Side-chain swaps in an antibody Fv against an ArsR family regulator

The target was an ArsR family transcriptional regulator from Betaproteobacteria, or possibly one domain of it. The site was a largely helical surface with an adjoining strand and loops. All structures and binding effects here were computed, and none was measured.

Target: MSIARRIAEADRRRAILAALSISAAYTLPERALRAQVEGIGYALSLDVLRADIAWLAEIGLVERAEMDDVSLTDRGLDIVLGRAQVPGVRRPEPGEL

Starting Fv: VH: QVQLQESGPGLVKPSETLSLTCTVSGFSVDTYFSHWVRQAPGKGLEWLGVIHKPEFIVYNTPFTSRLTISVDTSKNQFSLKLSSVTAADTAVYYCARSLEGAFDHWGQGTLVTVSS VL: EIVLTQSPDFQSVTPKEKVTITCRASQSVSRLLHWYQQKPDQSPKLLIKHASTLQSGIPSRFSGSGSGTDFTLTINSLEAEDAATYYCQQHYSLPLTFGQGTKLEIK

Folding the sequences together gives this model.
């Protein structure tokens, strides 16, 4: 397993949480979330986005509504703000917050 | 069909290592989060740990010094080793997968007895 | 660690009655709470996911509600086959935890 691939995945997962954190009610539909993440600089297919959302959901950082909405949880917000950390999601860099 | 099945010795001597394998079919072990859960006789469910690919592993706190969970993608299997067992480790051991945080499929469970 | 406390520990019930089981979390788990049924000598079976979503194949007499710290599993018209032990489980944060269980028996 490439170290570069693990870093890229951790960066991309953080970008997903960050996009949700600046959205109204911490919620976006999948396609809008994809657009926001691409606007941050991470090109990704809808399938890759869905895999990341599923991964983040398994450990309680996001949750899905039945209408393709993805919502950041309070735990996910703690990760974005650097109040907590978890393997597989990049920590905020100094000054990023 | 999605299936998980535990296998391994049902009797382990104190101080030895308990070793179990979960064989999965109907899905790839790489796709889902894979868990071990145990249940002592007459007691509740106790989560032991999770693995997703070899790089994401989390153990329940009491087990961090004794528990190893691993995955073998080529065999579509994941495994548990619990070292230095005592009678307190006698339990039914389940493997399970989760989807969106819920355990939607479980193995049938295997009783492991720790006894001289 | 998030502690889940179920009530009651045990209940003897009459068929066709409405049964309510509660699960209280030591801190908010949002809607990230699931319910399982376990019959003697069987694996747990998922009933309700994400507080209120009925798992495919589960009879409609089962329902779940709640958010945050207080959750309820309801069996609207109890059947004899519902005698089992019921567990709640959270996935809001690792380690994952289960409630201590609620055993239902038929009178």
């Amino acid at each position: 397993m490439s170290i570069a691939r693990r870093i890229a995945e951790a960066d991309r997962r953080r970008a997903i949480l960050a996009a949700l954190s600046i959205s109204a009610a911490y919620t976006l539909p999948e396609r809008a979330l994809r657009a926001q993440v691409e606007g941050i600089g991470y090109a990704l297919s809808l399938d890759v986005l869905r895999a990341d959302i599923a991964w983040l959901a398994e450990i309680g950082l996001v949750e899905r509504a039945e209408m393709d909405d993805v919502s950041l949880t309070d735990r996910g917000l703690d990760i974005v703000l650097g109040r907590a950390q978890v393997p597989g999601v990049r920590r905020p860099e100094p000054g990023e917050l | 069909q999605v299936q998980l099945q535990e296998s391994g010795p049902g009797l382990v001597k104190p101080s030895e290592t308990l070793s179990l394998t979960c064989t999965v079919s109907g899905f790839s072990v790489d796709t889902y989060f894979s868990h071990w859960v145990r249940q002592a006789p007459g007691k509740g469910l106790e989560w032991l740990g999770v693995i997703h690919k070899p790089e994401f592993i989390v153990y329940n706190t009491p087990f961090t010094s004794r528990l190893t969970i691993s995955v073998d993608t080529s065999k579509n299997q994941f495994s548990l080793k619990l070292s230095s067992v005592t009678a307190a480790d006698t339990a039914v051991y389940y493997c399970a997968r989760s989807l969106e945080g819920a355990f939607d499929h479980w193995g049938q469970g295997t009783l492991v007895t720790v006894s001289s | 660690e998030i502690v889940l406390t179920q009530s009651p520990d045990f209940q003897s019930v009459t068929p066709k009655e409405k049964v309510t089981i509660t699960c209280r979390a030591s801190q908010s788990v949002s809607r990230l709470l699931h319910w399982y049924q376990q019959k003697p000598d069987q694996s747990p079976k998922l009933l309700i996911k994400h507080a209120s979503t009925l798992q495919s194949g589960i009879p409609s007499r089962f329902s779940g509600s709640g958010s945050g710290t207080d959750f309820t599993l309801t069996i609207n018209s109890l059947e004899a086959e519902d005698a089992a032990t019921y567990y709640c489980q959270q996935h809001y944060s690792l380690p994952l935890t289960f409630g201590q269980g609620t055993k239902l028996e038929i009178k």

Numbering runs sequentially along each chain, not by an antibody scheme. At the start, target E58 took hydrogen bonds from heavy-chain S98 and the backbone of heavy-chain E100 and G101, all in CDR-H3. Heavy-chain F33 and F56 covered a hydrophobic patch around target W55 and I59, while the light chain reached target A57, E63 and R75. Each mutant was made from, and compared with, the best design so far, called the parent sequence.

Mutant 1 combined heavy-chain E100G with light-chain L32N/Y92K. E100 had bonded to target E58 through its backbone, L32 had rested on target E63, and Y92 had lain against target R75 and bonded to its backbone. Modeling suggested that the Fv retained about the same affinity, so the parent sequence stayed. In a shifted pose, K92 formed a salt bridge with target E63, N32 only grazed it, and G100 added a backbone bond to target A54. These gains may have offset the lost contacts with target R75.

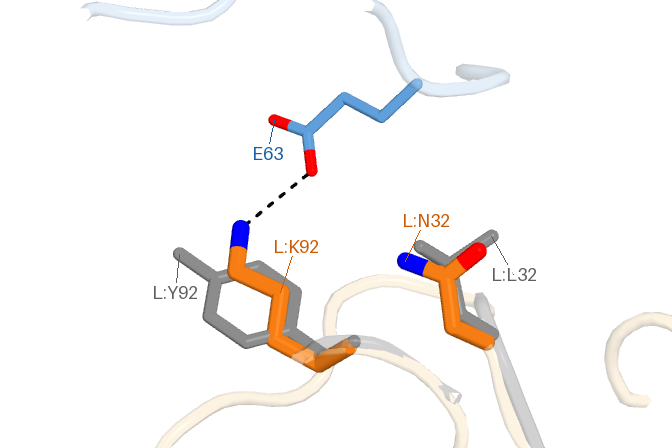
Light-chain Y92K/L32N near target E63, overlaid on the new pose, with old side chains gray, new ones orange and target residues blue. Dashes in these pictures mark polar contacts in a single prediction; the discussion ignores those that don't recur across predictions.

Mutant 2 was heavy-chain F33R/F56W, in CDR-H1 and CDR-H2. F33 had touched target W55 and E58, and F56 had touched target W55, I59 and P87. If these swaps were made, binding was predicted to be far poorer. No reliable pose emerged. A charge on the hydrophobic patch or a bulkier ring beside it could have been responsible.

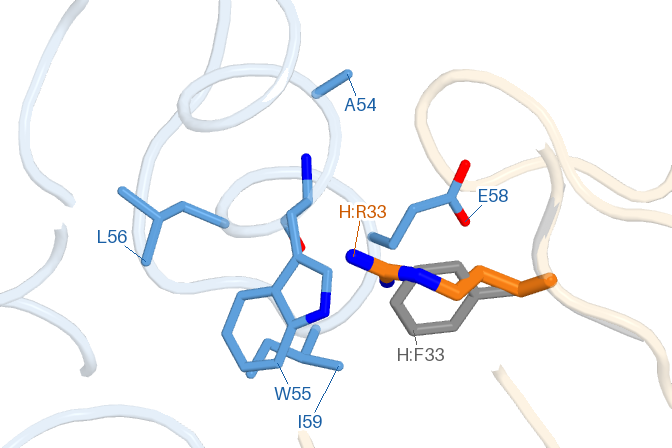
Heavy-chain F33R overlaid on the parent pose, near target W55, E58 and I59.

Mutant 3 paired heavy-chain G101Y with light-chain S30N. The glycine backbone had bonded to target E58, and S30, in CDR-L1, to target E63. Grafting these onto the parent sequence greatly loosened its predicted grip. The Fv could not be placed with confidence, plausibly because the loop around target E58 had no room for a tyrosine.

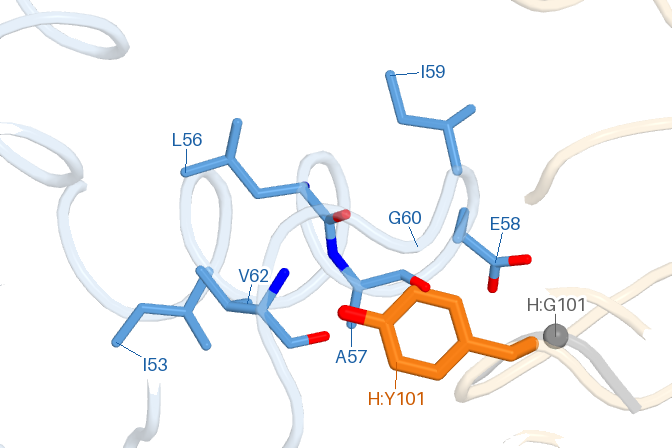
Heavy-chain G101Y overlaid on the parent pose, near target A57, E58 and G60.

Mutant 4 carried heavy-chain F56S and light-chain S30N/T53N. F56 had covered the hydrophobic patch, S30 had bonded to target E63, and T53, in CDR-L2, had no lasting contact. Predicted binding went down sharply. With no dependable pose, the loss of the aromatic ring was a reasonable suspect, though it was not tested alone.

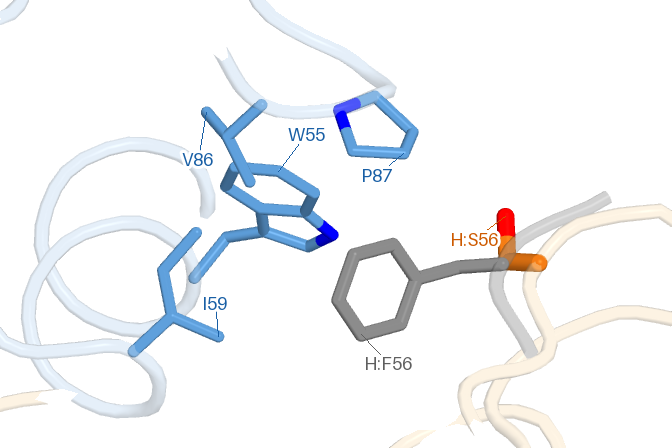
Heavy-chain F56S overlaid on the parent pose, near target W55, I59 and P87.

Mutant 5 joined heavy-chain E100A to light-chain H91N/L96W in CDR-L3. E100 had made its backbone bond to target E58, H91 had touched that residue and bonded to the backbone of target A57, and L96 had no regular partner. Modeling suggested that the Fv gained affinity, and this became the parent sequence. A100 kept the backbone bond, N91 bonded to the backbones of target A57 and E58, and W96 settled against target E58 and I59. The added packing, the new bond and the removal of an acid near target E58 could each have helped.

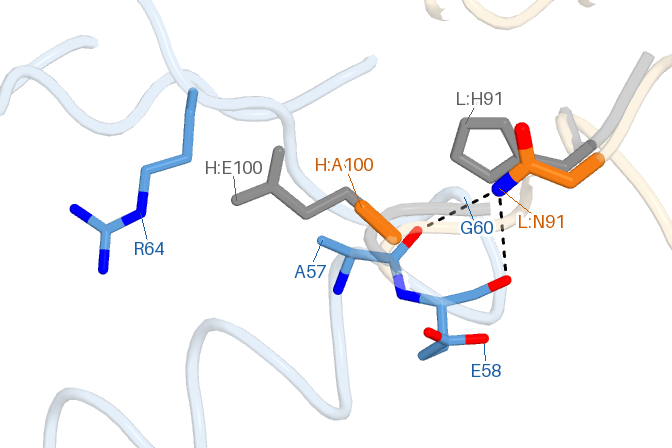
Light-chain H91N and heavy-chain E100A near target A57, E58, G60 and R64.

Mutant 6 had heavy-chain P54L/E55Q and light-chain S93E. P54 had touched target M1, E55 had lain against target R6 close to the like-charged target E9, and S93 had brushed target R75. With these swaps, binding was expected to be comparable, and they were not kept. L54 grazed target R6, Q55 touched target M1 and R6, and E93 formed a salt bridge with target R75. The contacts did not explain why that bridge brought no net gain.

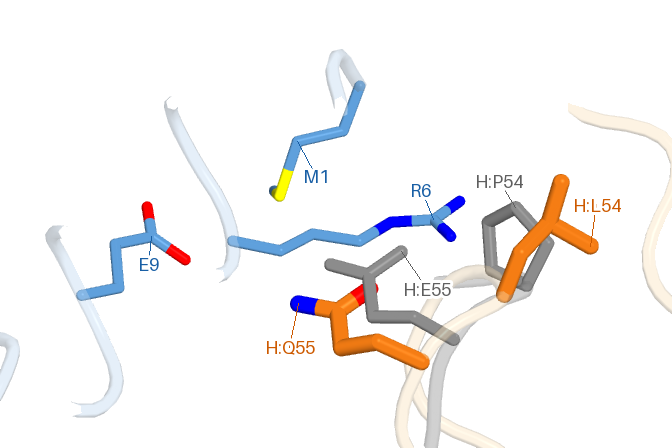
Heavy-chain E55Q/P54L near target M1, R6 and E9.

Mutant 7 combined heavy-chain P54L with light-chain S30T/N91I. P54 had touched target M1, S30 had bonded to target E63, and N91 to the backbones of target A57 and E58. Adding these to the parent sequence weakened its modeled hold severely and left no trustworthy pose. Since P54L had been tolerated in mutant 6, suspicion fell on the light chain, especially on an isoleucine whose side chain cannot hydrogen bond.

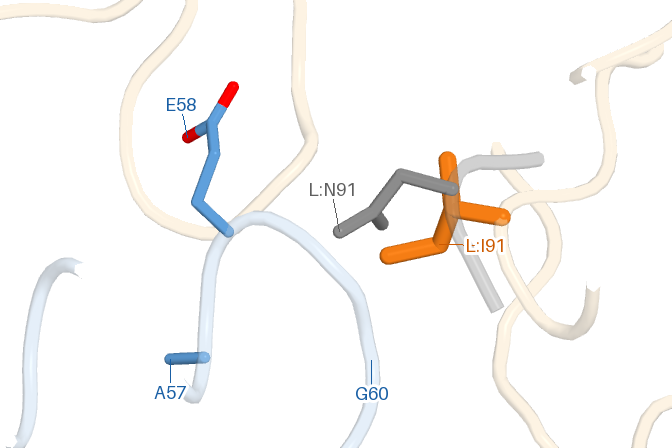
Light-chain N91I near target A57, E58 and G60.

Mutant 8 carried heavy-chain S98H and light-chain S30Y/N91K. The old side chains had bonded to target E58, target E63 and the target backbone, respectively. Computed binding fell steeply, and the pose was uncertain. Each swap put a larger residue where a small polar one had fitted, so crowding was a plausible cause.

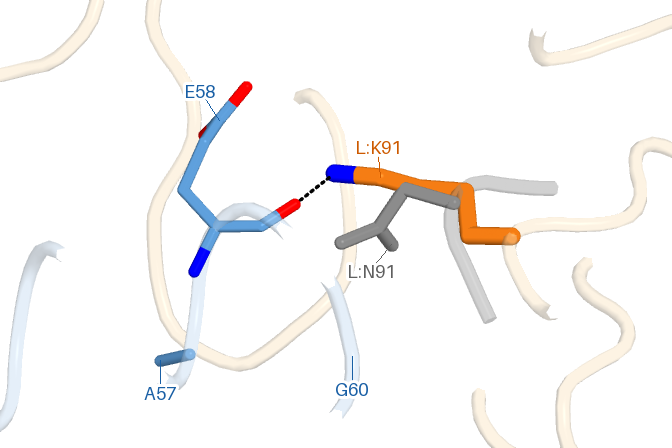
Light-chain N91K near target A57, E58 and G60.

Mutant 9 was heavy-chain H52V with light-chain L32S/Y92W. H52 had skimmed target W55, L32 had rested on target G60, and Y92 had held target R75. Modeling suggested a large loss of affinity, with no convincing complex. Reduced packing at light-chain 32 and a bigger ring lacking the hydroxyl at light-chain 92 may both have mattered.

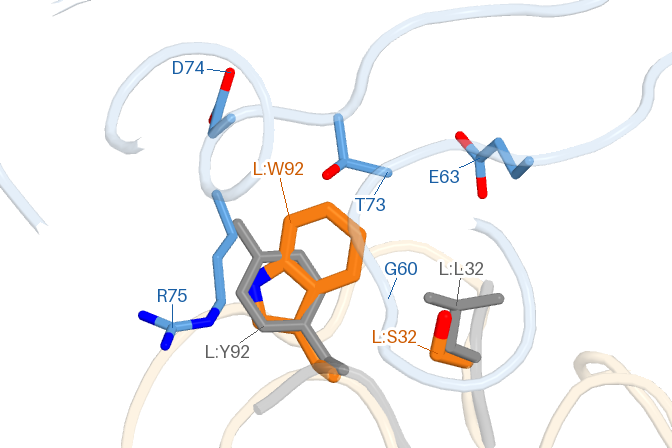
Light-chain Y92W/L32S overlaid on the parent pose, near target G60, E63 and R75.

Mutant 10 had heavy-chain F56K and light-chain S93E/W96V. F56 had covered target W55, I59 and P87, S93 had brushed target R75, and W96 had leaned on target E58 and I59. If these swaps were made, binding was expected to be much poorer. No reliable pose was found. S93E had been tolerated earlier, so removing both aromatics around target I59 was the likelier cause.

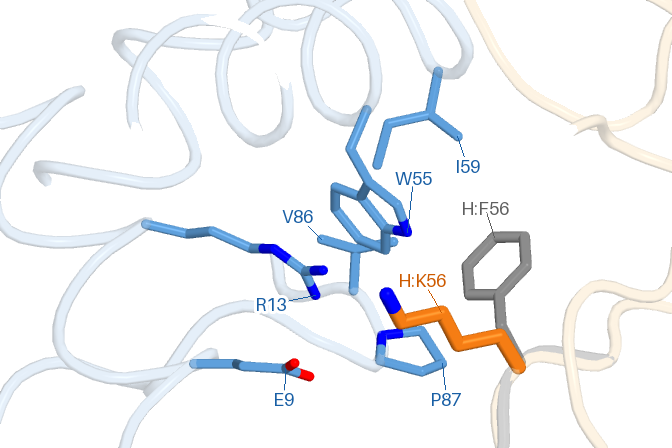
Heavy-chain F56K overlaid on the parent pose, near target W55, I59 and P87.

Mutant 11 combined heavy-chain K53R/E55D with light-chain P95Q. Neither K53 nor P95 had a persistent contact in the parent sequence, while E55 had touched target R6 and sat near target E9. Grafting these on improved the predicted grip, and all were carried forward. R53 formed a salt bridge with target E9 and touched target M1, despite lying near target R5, and D55 formed a salt bridge with target R6. Q95 made no steady contact. Elsewhere, light-chain S30 lost its bond to target E63, light-chain R31 and Y92 gained backbone bonds to target E63 and R75, and light-chain L94 met target I59. Better charge pairing in CDR-H2 seemed the simplest explanation.

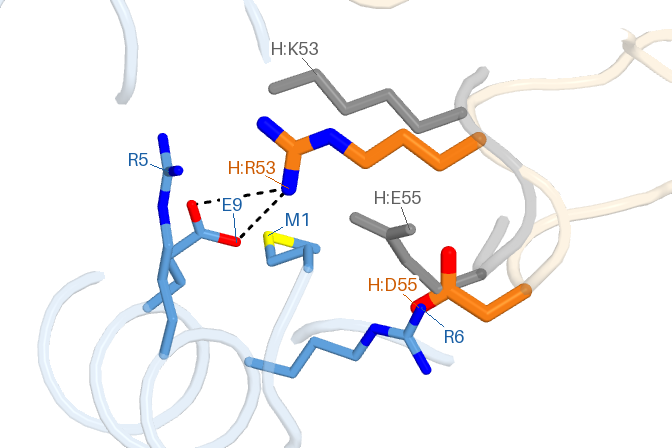
Heavy-chain E55D/K53R near target M1, R5, R6 and E9.

Mutant 12 carried heavy-chain S98Y and light-chain R31H/Y92N. S98 had bonded to target E58, while R31 and Y92 had both packing and hydrogen bonds, with target E63 and R75 respectively. Predicted binding dropped a long way, and the Fv had no well-defined placement. As in mutant 8, a ring at heavy-chain 98 may have crowded target E58, though the light-chain swaps could also have hurt.

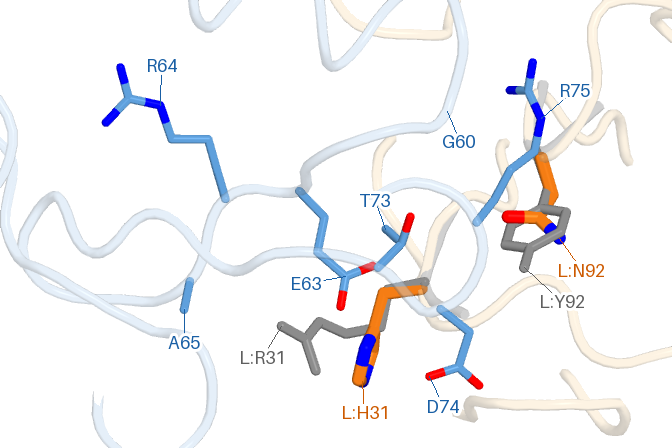
Light-chain Y92N/R31H overlaid on the parent pose, near target E63, T73 and R75.

Mutant 13 was heavy-chain L99I with light-chain Y92F/L94F. L99 had lightly touched target A54 and E58, Y92 had held target R75, and L94 had rested on target I59. Modeling suggested that the Fv lost affinity, so the parent sequence stood. F92 kept its packing and its own backbone bond but lost the side-chain bond to the backbone of target R75. F94 reached target P87 as well as I59, I99 grazed target E58, and light-chain R31 lost its bond to target E63. The missing hydrogen bonds probably outweighed the extra packing.

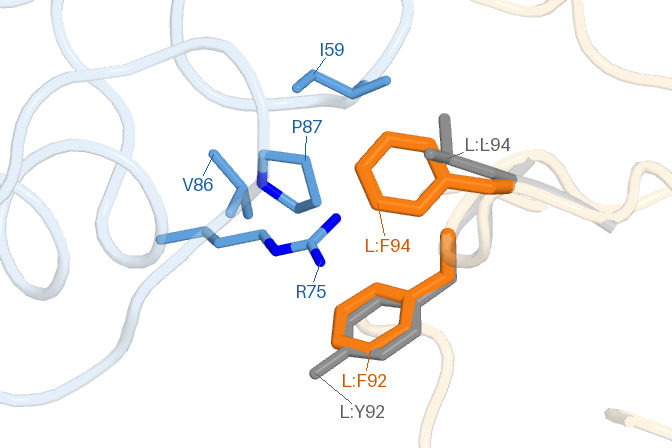
Light-chain Y92F/L94F overlaid on the new pose, near target I59, R75 and P87.

Mutant 14 had heavy-chain L99Y/G101R and light-chain Y92F. L99 had skimmed target A54 and E58, the G101 backbone had bonded to target E58, and Y92 had engaged target R75. With these in place, binding was predicted to be far poorer, and no credible pose remained. Arginine might seem a natural partner for target E58, but this result and mutant 3 both suggested that heavy-chain 101 lacked room for a large side chain.

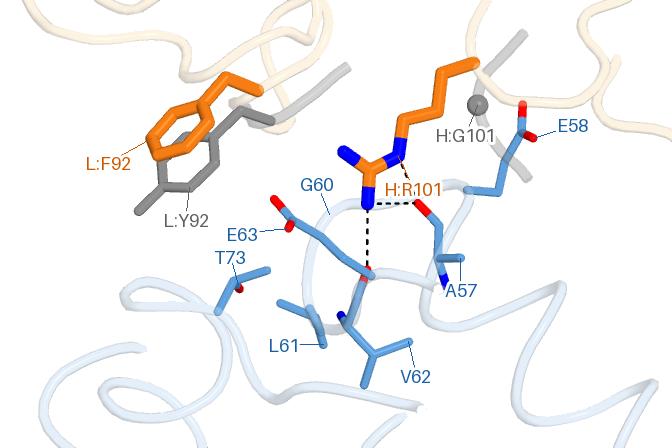
Heavy-chain G101R and light-chain Y92F near target A57, E58, E63 and T73.

Mutant 15 paired heavy-chain P54E with light-chain S30Q. By then P54 had no stable contact, and S30 only brushed target E63 and T73. Grafting the pair onto the parent sequence tightened its predicted grip, and both were kept. Q30 bonded to target E63 and the backbone of target D74, and lay against target T73. E54 found no steady partner, and heavy-chain R53 now sat near the like-charged target R13. The longer reach of glutamine was the more visible explanation, although neither swap was isolated.

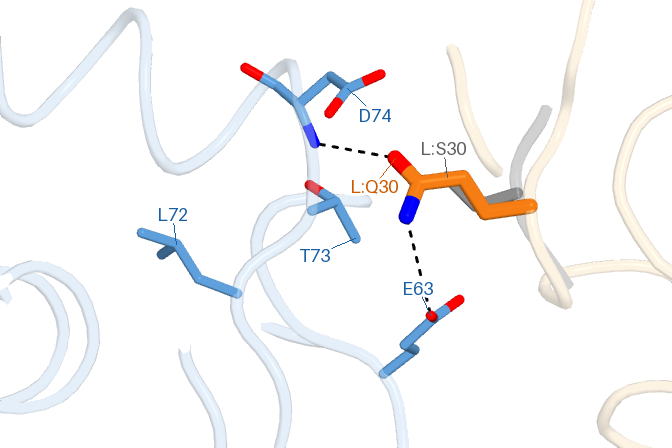
Light-chain S30Q near target E63, L72, T73 and D74.

Mutant 15 was the best design overall and was predicted to bind far better than the start. It carried heavy-chain K53R/P54E/E55D/E100A and light-chain S30Q/H91N/P95Q/L96W.

Final Fv: VH: QVQLQESGPGLVKPSETLSLTCTVSGFSVDTYFSHWVRQAPGKGLEWLGVIHREDFIVYNTPFTSRLTISVDTSKNQFSLKLSSVTAADTAVYYCARSLAGAFDHWGQGTLVTVSS VL: EIVLTQSPDFQSVTPKEKVTITCRASQSVQRLLHWYQQKPDQSPKLLIKHASTLQSGIPSRFSGSGSGTDFTLTINSLEAEDAATYYCQQNYSLQWTFGQGTKLEIK

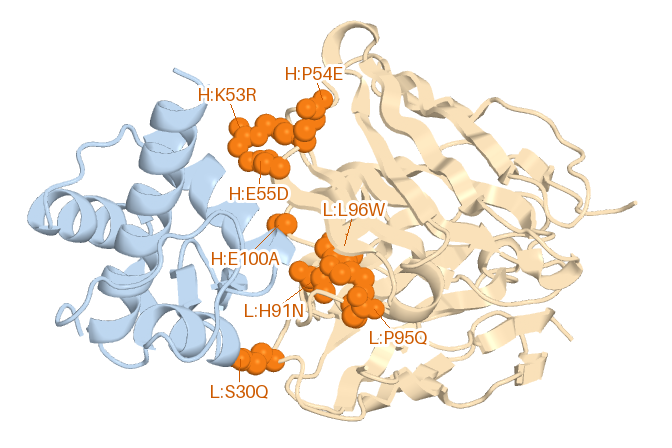
The whole final complex, with the target pale blue, the Fv pale orange and side chains that differ from the start as orange spheres.

The predictions favored a binder that cradled target E58 with a small serine at heavy-chain 98 and the backbone of heavy-chain 99 to 101, with alanine at 100 and glycine at 101. They favored phenylalanines at heavy-chain 33 and 56 over target W55 and I59, and arginine at heavy-chain 53 and aspartate at 55 opposite target E9 and R6. On the other side, the preferred residues were hydrogen bonders: light-chain Q30 for target E63 and D74, light-chain N91 for the backbone of target A57 and E58, and light-chain Y92 for target R75. Light-chain L32 and L94 added packing, while light-chain W96 arrived with a predicted gain but was not among the final contacts.

The predictions argued against bulk at heavy-chain 98 or 101, charged or small polar residues over the hydrophobic patch, and isoleucine or lysine at light-chain 91. Replacing light-chain Y92 broke even only in a mutant with a new salt bridge and a shifted pose. Because every mutant carried several swaps, these preferences for individual positions remained inferences.